The target is GlcE, the FAD-binding subunit of glycolate dehydrogenase from Rhodobacterales.

Target sequence: MSILARRNPNFAAWQTETAQTICDSGPFVPRGGATSMLGLAQGTALPAHGEAWDYDPAALTLTVAAGVPVAQVDEMLRQEKQRLAFEPPAFGALLGRTGVPTIGGVIAGNLSGPRRVGVGACRDFCLGVGIIDGRGRIIKNGGRVMKNVTGLDLVKLMAGSHGALGLITDVSLKVQPIPEVSATLVVEGLTDPQAVAALSRALGTPFDVTGAAHLREAQDGTPARTLVRLEGFESSVAYRMSALQAALAGFGDSGVEWDETANRDIWANIKDVARFHSVAGDVWRVAVKPSDAPALVEAVQPLDAIYDWGGGRVWMLTDEGTDPRPHIGAGHATLVRASDETKRALGVFHPEHTIVAKLSDGLRQKFDPDQKFNRGMMR

Starting minibinder: MEFKTKEEVIEALRKNFKKYGRLSEKNKKKAIEEISELYDAGYRGQELKERLVDMITFYYLED

Backbone model:
């Protein structure tokens, strides 16, 4: 029994009632704000409980019902000068959706922002997860909790599952203090290959880079910007920033953005892909080896691109129906924003190796044999 | 945690199977063959780690 079920009778009652609903009906689409759902799925919306949590600021630990809005989590943490270190993206505006992102949707998508280069992904901060599977079983943290599975790592299994294995009901998270200072090194005017080389150089330093991104020259004439974030105590960041500027001097002159609001806006806009909000075109999220990213962008010729994670995550804005996948050797591309027609024609998720498809299908058969969740989304 | 060779990932599987000991020899051989094929197909880093978790889970649920 999770701590939320022990301490919140309404949460416990909700779990039991929802498990019974899953047994009796379907198919369902697990629903936070529907702001991060990428695939096409059949089913009735099934919201998660959104009014239960257990926050221990001194232990840097939060257990939270999956339906709690991310904005509410952020505010709870901020009042204690803490944060979600993995910077979960919010895709509502990118996708033209008005729903509110929830923490369950974040875990289901393993949604991780620019700080991933320094601190790790969403899954690396997840201490535990509770689910209700397609058989109506209430399962916590896997392993010896489930009769049939010994050594199961439910967190690693569920993070990034896109809700296909069950309804996430609650999550336990490690959180972090907000640093005293956040500052961003800026080099202007670099080409994509130069920028990725500079980001690679920056990530190779011992200065604990927490963001590494490149924005191409904008249509309004704003020059290309190569961006490297450092965070920490003021004196440490001042020293590390000076040393980082020296390490990158070969790429050209650099400036440093010290203003708190400007820094917050820079990285929030990268996190949420704001450059493509309300801009016509398909949006692709590409994972490749950073050194391969510039050549891939050159081959695809997108309308625009954003390099995140030092070049390991590339957001591409393309004409409708352009498919970057033929140019990708090792890596994958997900069609994040497009018409339903284009999504059906190209497929939302990158084609899987036959062994990977076997594993995903087999796991789904074990947890959700009747395809109660997100039917049709993955296959 | 990062696997630098195919042999390292196969050894990780063998250690897992030895620790828990419930899989049939047929399924152990299948798992080793399949993770080796994914490695040869270019699966590396975090993606390979995720497929390893999926594969371990799949075969334990199979038996």
């Amino acid at each position: 029994m999770s701590i939320l079920a022990r301490r919140n009778p309404n949460f416990a009652a909700w779990q039991t009632e929802t498990a019974q609903t899953i047994c009796d009906s379907g198919p369902f689409v697990p629903r936070g704000g529907a702001t991060s759902m990428l695939g096409l799925a059949q089913g009735t919306a099934l919201p998660a409980h959104g009014e239960a949590w257990d926050y221990d600021p001194a232990a840097l630990t939060l257990t939270v019902a999956a339906g709690v809005p991310v904005a509410q989590v952020d505010e709870m943490l901020r009042q204690e000068k803490q944060r979600l270190a993995f910077e979960p993206p919010a895709f509502g505006a990118l996708l033209g959706r008005t729903g509110v992102p929830t923490i369950g949707g974040v875990i289901a998508g393993n949604l991780s922002g620019p700080r991933r280069v320094g601190v790790g992904a969403c899954r690396d901060f997840c201490l535990g997860v509770g689910i209700i599977d397609g058989r109506g079983r209430i399962i916590k943290n896997g392993g010896r909790v489930m009769k049939n599975v010994t050594g199961l790592d439910l967190v690693k299994l569920m993070a990034g599952s896109h809700g296909a294995l069950g309804l996430i009901t609650d999550v336990s998270l490690k959180v972090q203090p907000i640093p005293e200072v956040s500052a961003t090194l800026v080099v202007e005017g670099l080409t994509d290959p130069q920028a990725v080389a500079a980001l690679s150089r920056a990530l190779g330093t011992p200065f604990d880079v927490t963001g590494a991104a490149h924005l191409r020259e904008a249509q309004d004439g704003t020059p290309a910007r190569t961006l490297v974030r450092l965070e920490g105590f003021e004196s440490s960041v001042a020293y590390r920033m000076s040393a980082l500027q020296a390490a990158l001097a070969g790429f050209g002159d650099s400036g440093v953005e010290w203003d708190e609001t400007a820094n917050r806006d820079i990285w929030a806009n990268i996190k949420d892909v704001a450059r493509f909000h309300s801009v016509a075109g398909d949006v692709w999220r590409v994972a490749v080896k950073p050194s391969d990213a510039p050549a891939l962008v050159e081959a695809v010729q997108p309308l625009d691109a954003i390099y995140d994670w030092g070049g390991g995550r590339v957001w591409m804005l393309t004409d409708e129906g352009t498919d970057p996948r033929p140019h990708i050797g090792a890596g994958h591309a997900t069609l994040v924003r497009a018409s339903d027609e284009t999504k059906r024609a190209l497929g939302v998720f990158h084609p899987e190796h036959t062994i990977v498809a076997k594993l995903s299908d087999g796991l789904r058969q074990k947890f959700d044999p009747d395809q109660k969740f997100n039917r049709g989304m993955m296959r | 945690m990062e696997f630098k060779t195919k042999e390292e990932v196969i050894e990780a599987l063998r250690k897992n199977f030895k620790k828990y000991g419930r899989l049939s020899e047929k399924n152990k051989k299948k798992a080793i063959e399949e993770i080796s094929e994914l490695y040869d197909a270019g699966y590396r880093g975090q993606e390979l780690k995720e497929r390893l978790v999926d594969m371990i889970t799949f075969y334990y649920l199979e038996d």

All structures and binding changes here are computational predictions, not measurements.

## Positions 34, 46, 57 and 60

What happens when the binder changes E to F at position 34, Q to T at 46, T to V at 57 and Y to T at 60? E34 forms a salt bridge with target K358, Q46 grazes target R123, T57 rests on target L152, L157 and L363, and Y60 has no lasting contact.

The candidate is predicted to be strongly deleterious. F34 touches target I355 and L359 but gives up the salt bridge, and V57 loses target L157. Either loss could matter, though no mutation is isolated.

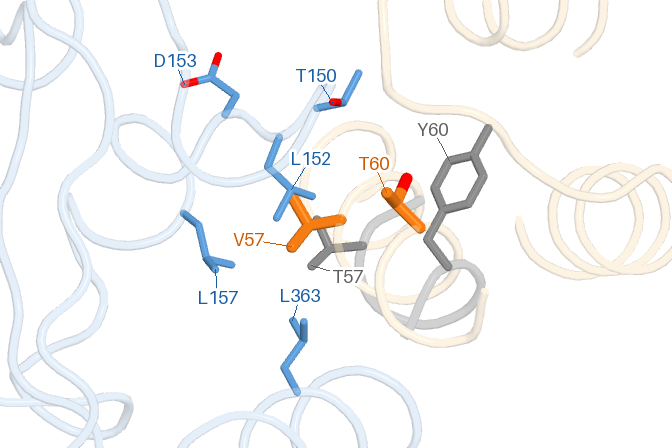
T to V at 57 and Y to T at 60 near target L152, L157 and L363, with old side chains gray, new ones orange and target residues blue. Throughout, dashed lines are the polar contacts of just the one model drawn; the description keeps to bonds found in a majority of the models.

## Positions 58 and 61

How about F to M at position 58 with L to W at 61? F58 lies against target K358, L359 and G362, and L61 against target K366 and F367.

The pair is expected to hurt. W61 reaches target I139 and G142, but the binder shifts, losing its packing and hydrogen bond with target K358. The new contacts apparently don't repay the move.

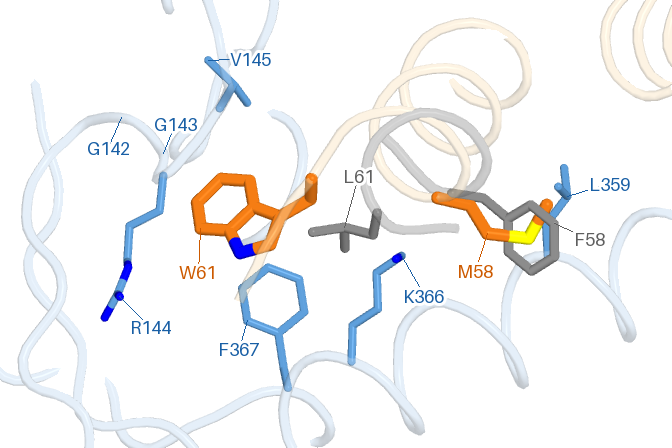
F to M at 58 and L to W at 61 near target G142, L359, K366 and F367.

## Glycine at 58

What does F to G at position 58 do, removing the ring that covers target L359?

It is predicted to be harmful. G58 makes no stable contact and the binder docks differently, suggesting that the ring helps seat it.

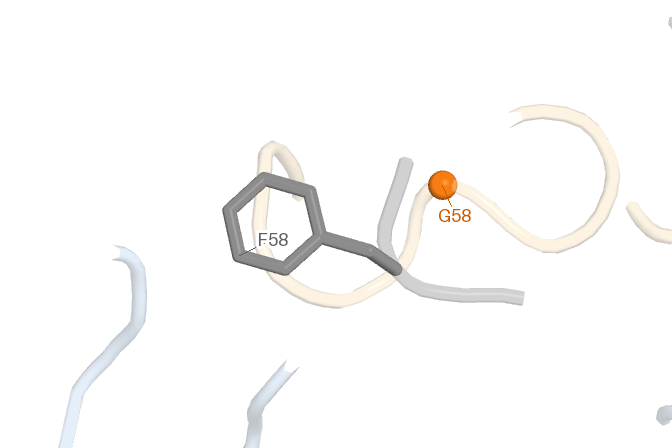
F to G at 58, with the old binder overlaid on the new pose.

## Aspartate at 34

Does E to D at position 34 matter, shortening the acid that meets target I355 and K358?

The mutation is predicted to be neutral, and the starting design remains the baseline. D34 keeps both the packing and the salt bridge, so either acid seems long enough.

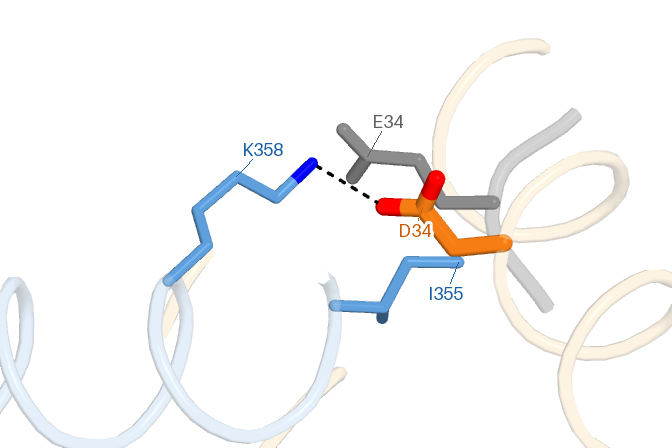
E to D at 34 beside target I355 and K358.

## Positions 55 and 58

What about M to R at position 55 with F to D at 58? Both original residues press against target L359.

This candidate is far inferior by the score, and it cannot be placed reliably on the target. Burying charges against leucine is probably costly, but there are no dependable contacts to confirm that.

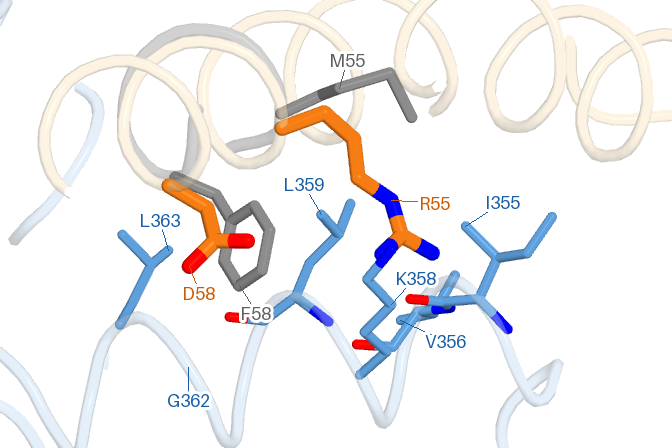
M to R at 55 and F to D at 58, overlaid on the baseline pose near target K358 and L359.

## Positions 1, 34, 51 and 58

How does the binder fare with M to L at position 1, E to K at 34, R to P at 51 and F to R at 58? M1 has no regular partner, E34 pairs with target K358, R51 touches target V356, and F58 covers target L359.

It is expected to be a much weaker binder, again with no trustworthy placement. K34 might repel target K358, proline might disrupt the binder's third helix, and R58 puts charge on a nonpolar patch. These explanations can't be separated.

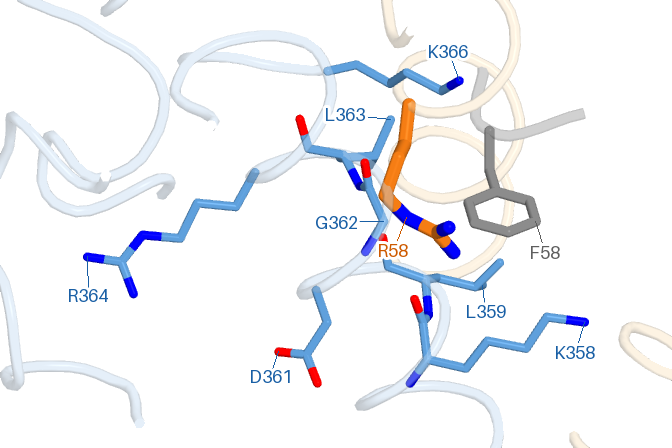
F to R at 58, overlaid on the baseline pose near target K358, L359 and G362.

## Tryptophan at 58

What comes of F to W at position 58, enlarging the ring on target K358, L359 and G362?

The mutation is predicted to be very harmful. The binder moves, putting W58 against target V288, K289, A330 and G331, while binder Y20 and V53 lose contacts. Tryptophan may be too bulky for the original site.

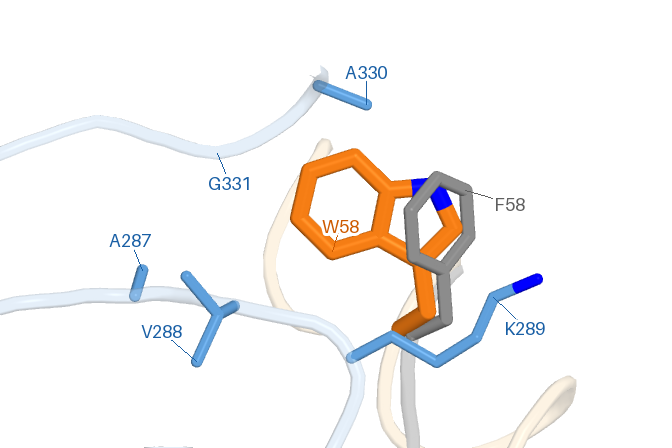
F to W at 58 near target V288, K289, A330 and G331, with the old binder overlaid on the new pose.

## Alanine at 1

Does M to A at position 1 make a difference? M1 has no consistent contact with the target.

It is expected to hurt badly. The binder adopts another pose, although A1 makes no lasting contact either. The contacts don't explain this result.

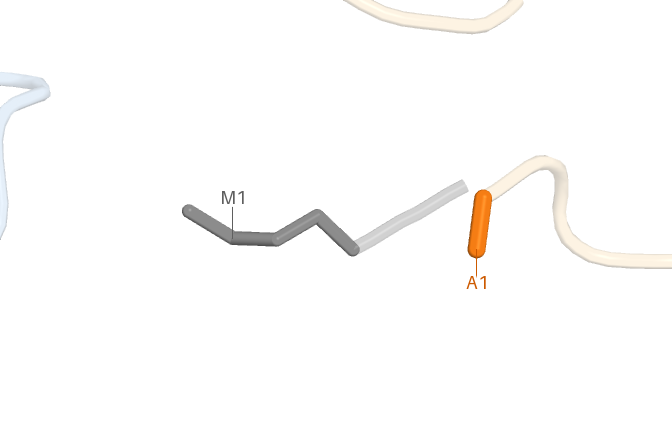
M to A at 1, with the old binder overlaid on the new pose.

## Histidine at 47

What follows from E to H at position 47? E47, early in the binder's third helix, only brushes target H332.

The mutation is predicted to be beneficial and enters the baseline. H47 leans on target H332 and hydrogen-bonds to it and to target E352. The binder's neighboring loop also engages: G42 and Y43 bond to the backbones of target G331 and H353, and R44 meets target A330. This network seems to outweigh the lost salt bridge between binder E50 and target R123.

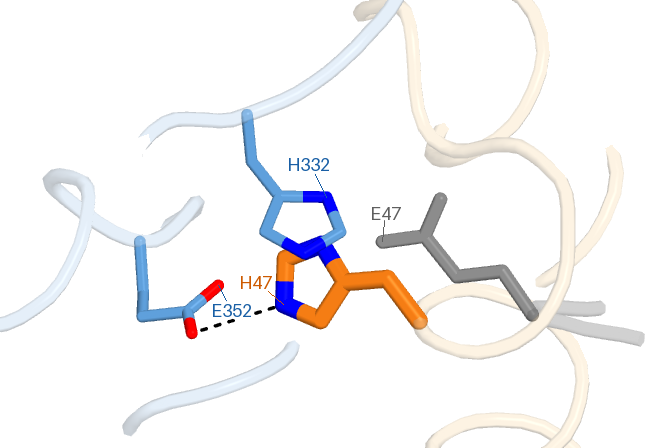
E to H at 47 beside target H332 and E352.

## Positions 46 and 57

How do Q to D at position 46 and T to F at 57 play out? Q46 skims target N110, R116, A121 and R123, while T57 sits among target L152, L157 and L363.

Together they are predicted to be helpful, and both join H47 in the baseline. D46 forms a salt bridge with target R116, F57 spreads over target L152, D153, L154 and L157, and binder E50 regains target R123. Charge pairing and fuller hydrophobic packing could each contribute.

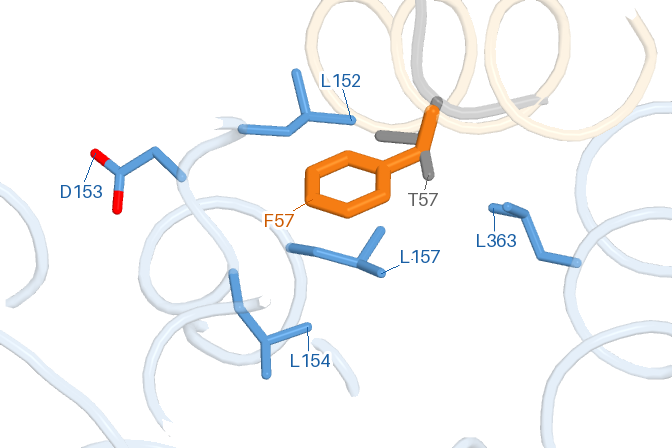
T to F at 57 among target L152, D153, L154, L157 and L363.

## Positions 2, 34, 58 and 61

What if E to D at position 2, E to D at 34, F to Y at 58 and L to F at 61 arrive together? E2 grazes target R116, E34 and F58 flank target K358, and L61 touches target M146, K366 and F367.

The candidate is expected to be a stronger binder and becomes the baseline. D2 forms a salt bridge with target R116, F61 nestles against target L363, K366 and F367, and D34 and Y58 preserve their predecessors' contacts. Binder Y60 gains target L152, while E50 again loses target R123. Since D34 alone is predicted to be neutral, the gain probably lies among the other mutations.

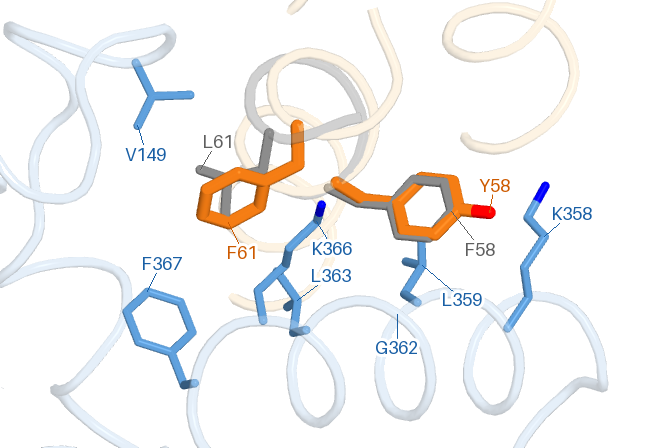
F to Y at 58 and L to F at 61 near target K358, L359, L363, K366 and F367.

## Lysine at 58

What is the effect of Y to K at position 58, where the ring spans target K358, L359 and G362?

It is predicted to be severely deleterious. The new lysine touches only target L359, binder D34 and Y59 lose their bonds to target K358, and H47 loses its bond to target H332. Reduced packing and repulsion from target K358 are plausible causes.

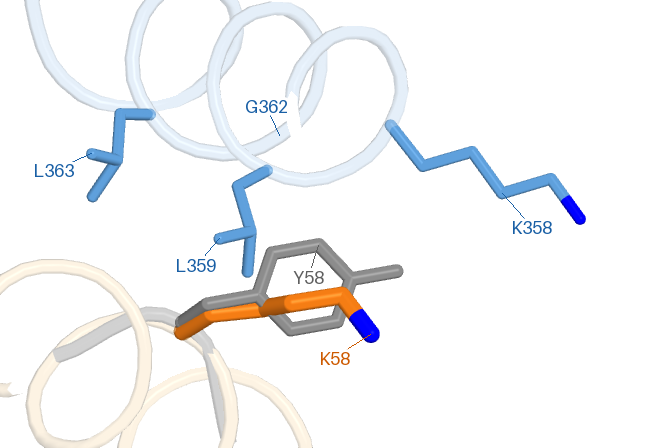
Y to K at 58 near target K358, L359, G362 and L363.

## Leucine at 44

How does R to L at position 44 turn out? This binder loop residue rests on target A330.

The candidate is greatly inferior by the score. L44 finds no stable partner, the binder shifts, and its E37, G42 and Y43 lose hydrogen bonds to the target. Arginine may help hold the loop in place.

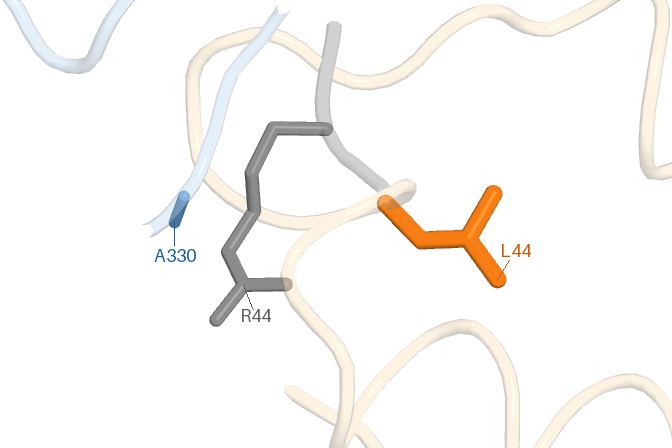
R to L at 44 near target A330.

## Histidine at 43

What about Y to H at position 43? Y43 contacts target H332, H353 and V356, and hydrogen-bonds to target E352 and the H353 backbone.

The mutation is predicted to be harmless, but brings no gain and isn't kept. H43 stays against target H332 and H353, replacing tyrosine's hydrogen bonds with a bond to H332, while binder E37 and H47 lose bonds to those histidines. The retained ring packing may cushion the exchange.

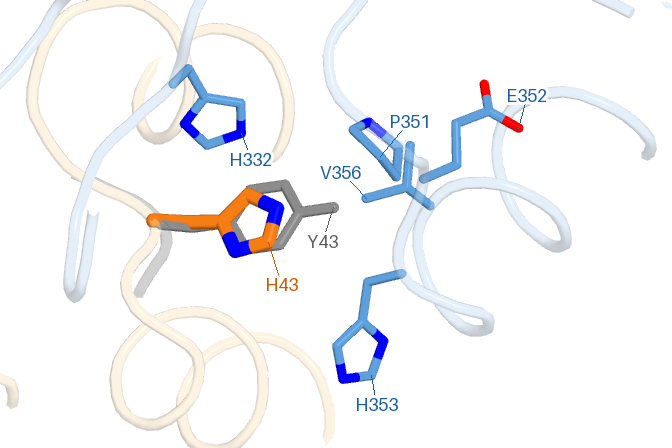
Y to H at 43 near target H332, E352, H353 and V356.

## What GlcE wants from a binder

The best design is far superior to the start by the score, with a confidently predicted interface. It carries E to D at positions 2 and 34, Q to D at 46, E to H at 47, T to F at 57, F to Y at 58 and L to F at 61.

Final sequence: MDFKTKEEVIEALRKNFKKYGRLSEKNKKKAIEDISELYDAGYRGDHLKERLVDMIFYYYFED

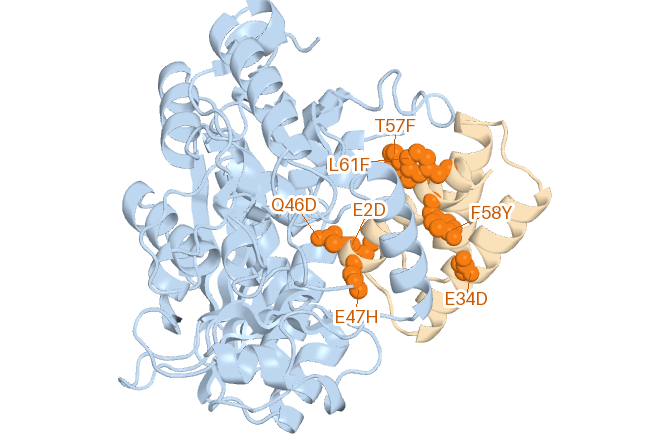
The final complex, with the target pale blue, the binder pale orange and mutated side chains as orange spheres.

The predictions favor an aromatic face on the binder's third helix: F57 on the leucine patch around target L152, F or Y at 58 over target L359 and G362, and F61 beside target F367. They also favor acids at binder positions 2 and 46 facing target R116, and either acid at 34 facing target K358. The choices at 2, 46, 57 and 61 are supported only in combination. The clearest single gain is binder H47, bonding to target H332 and E352, beside a loop that keeps R44 and either Y or H at 43.

The predictions disfavor charge, glycine or tryptophan at binder position 58, leucine at 44 and, for unexplained reasons, alanine at 1. They also argue against trading the established pose for new contacts: every candidate that moves the binder is expected to bind more weakly.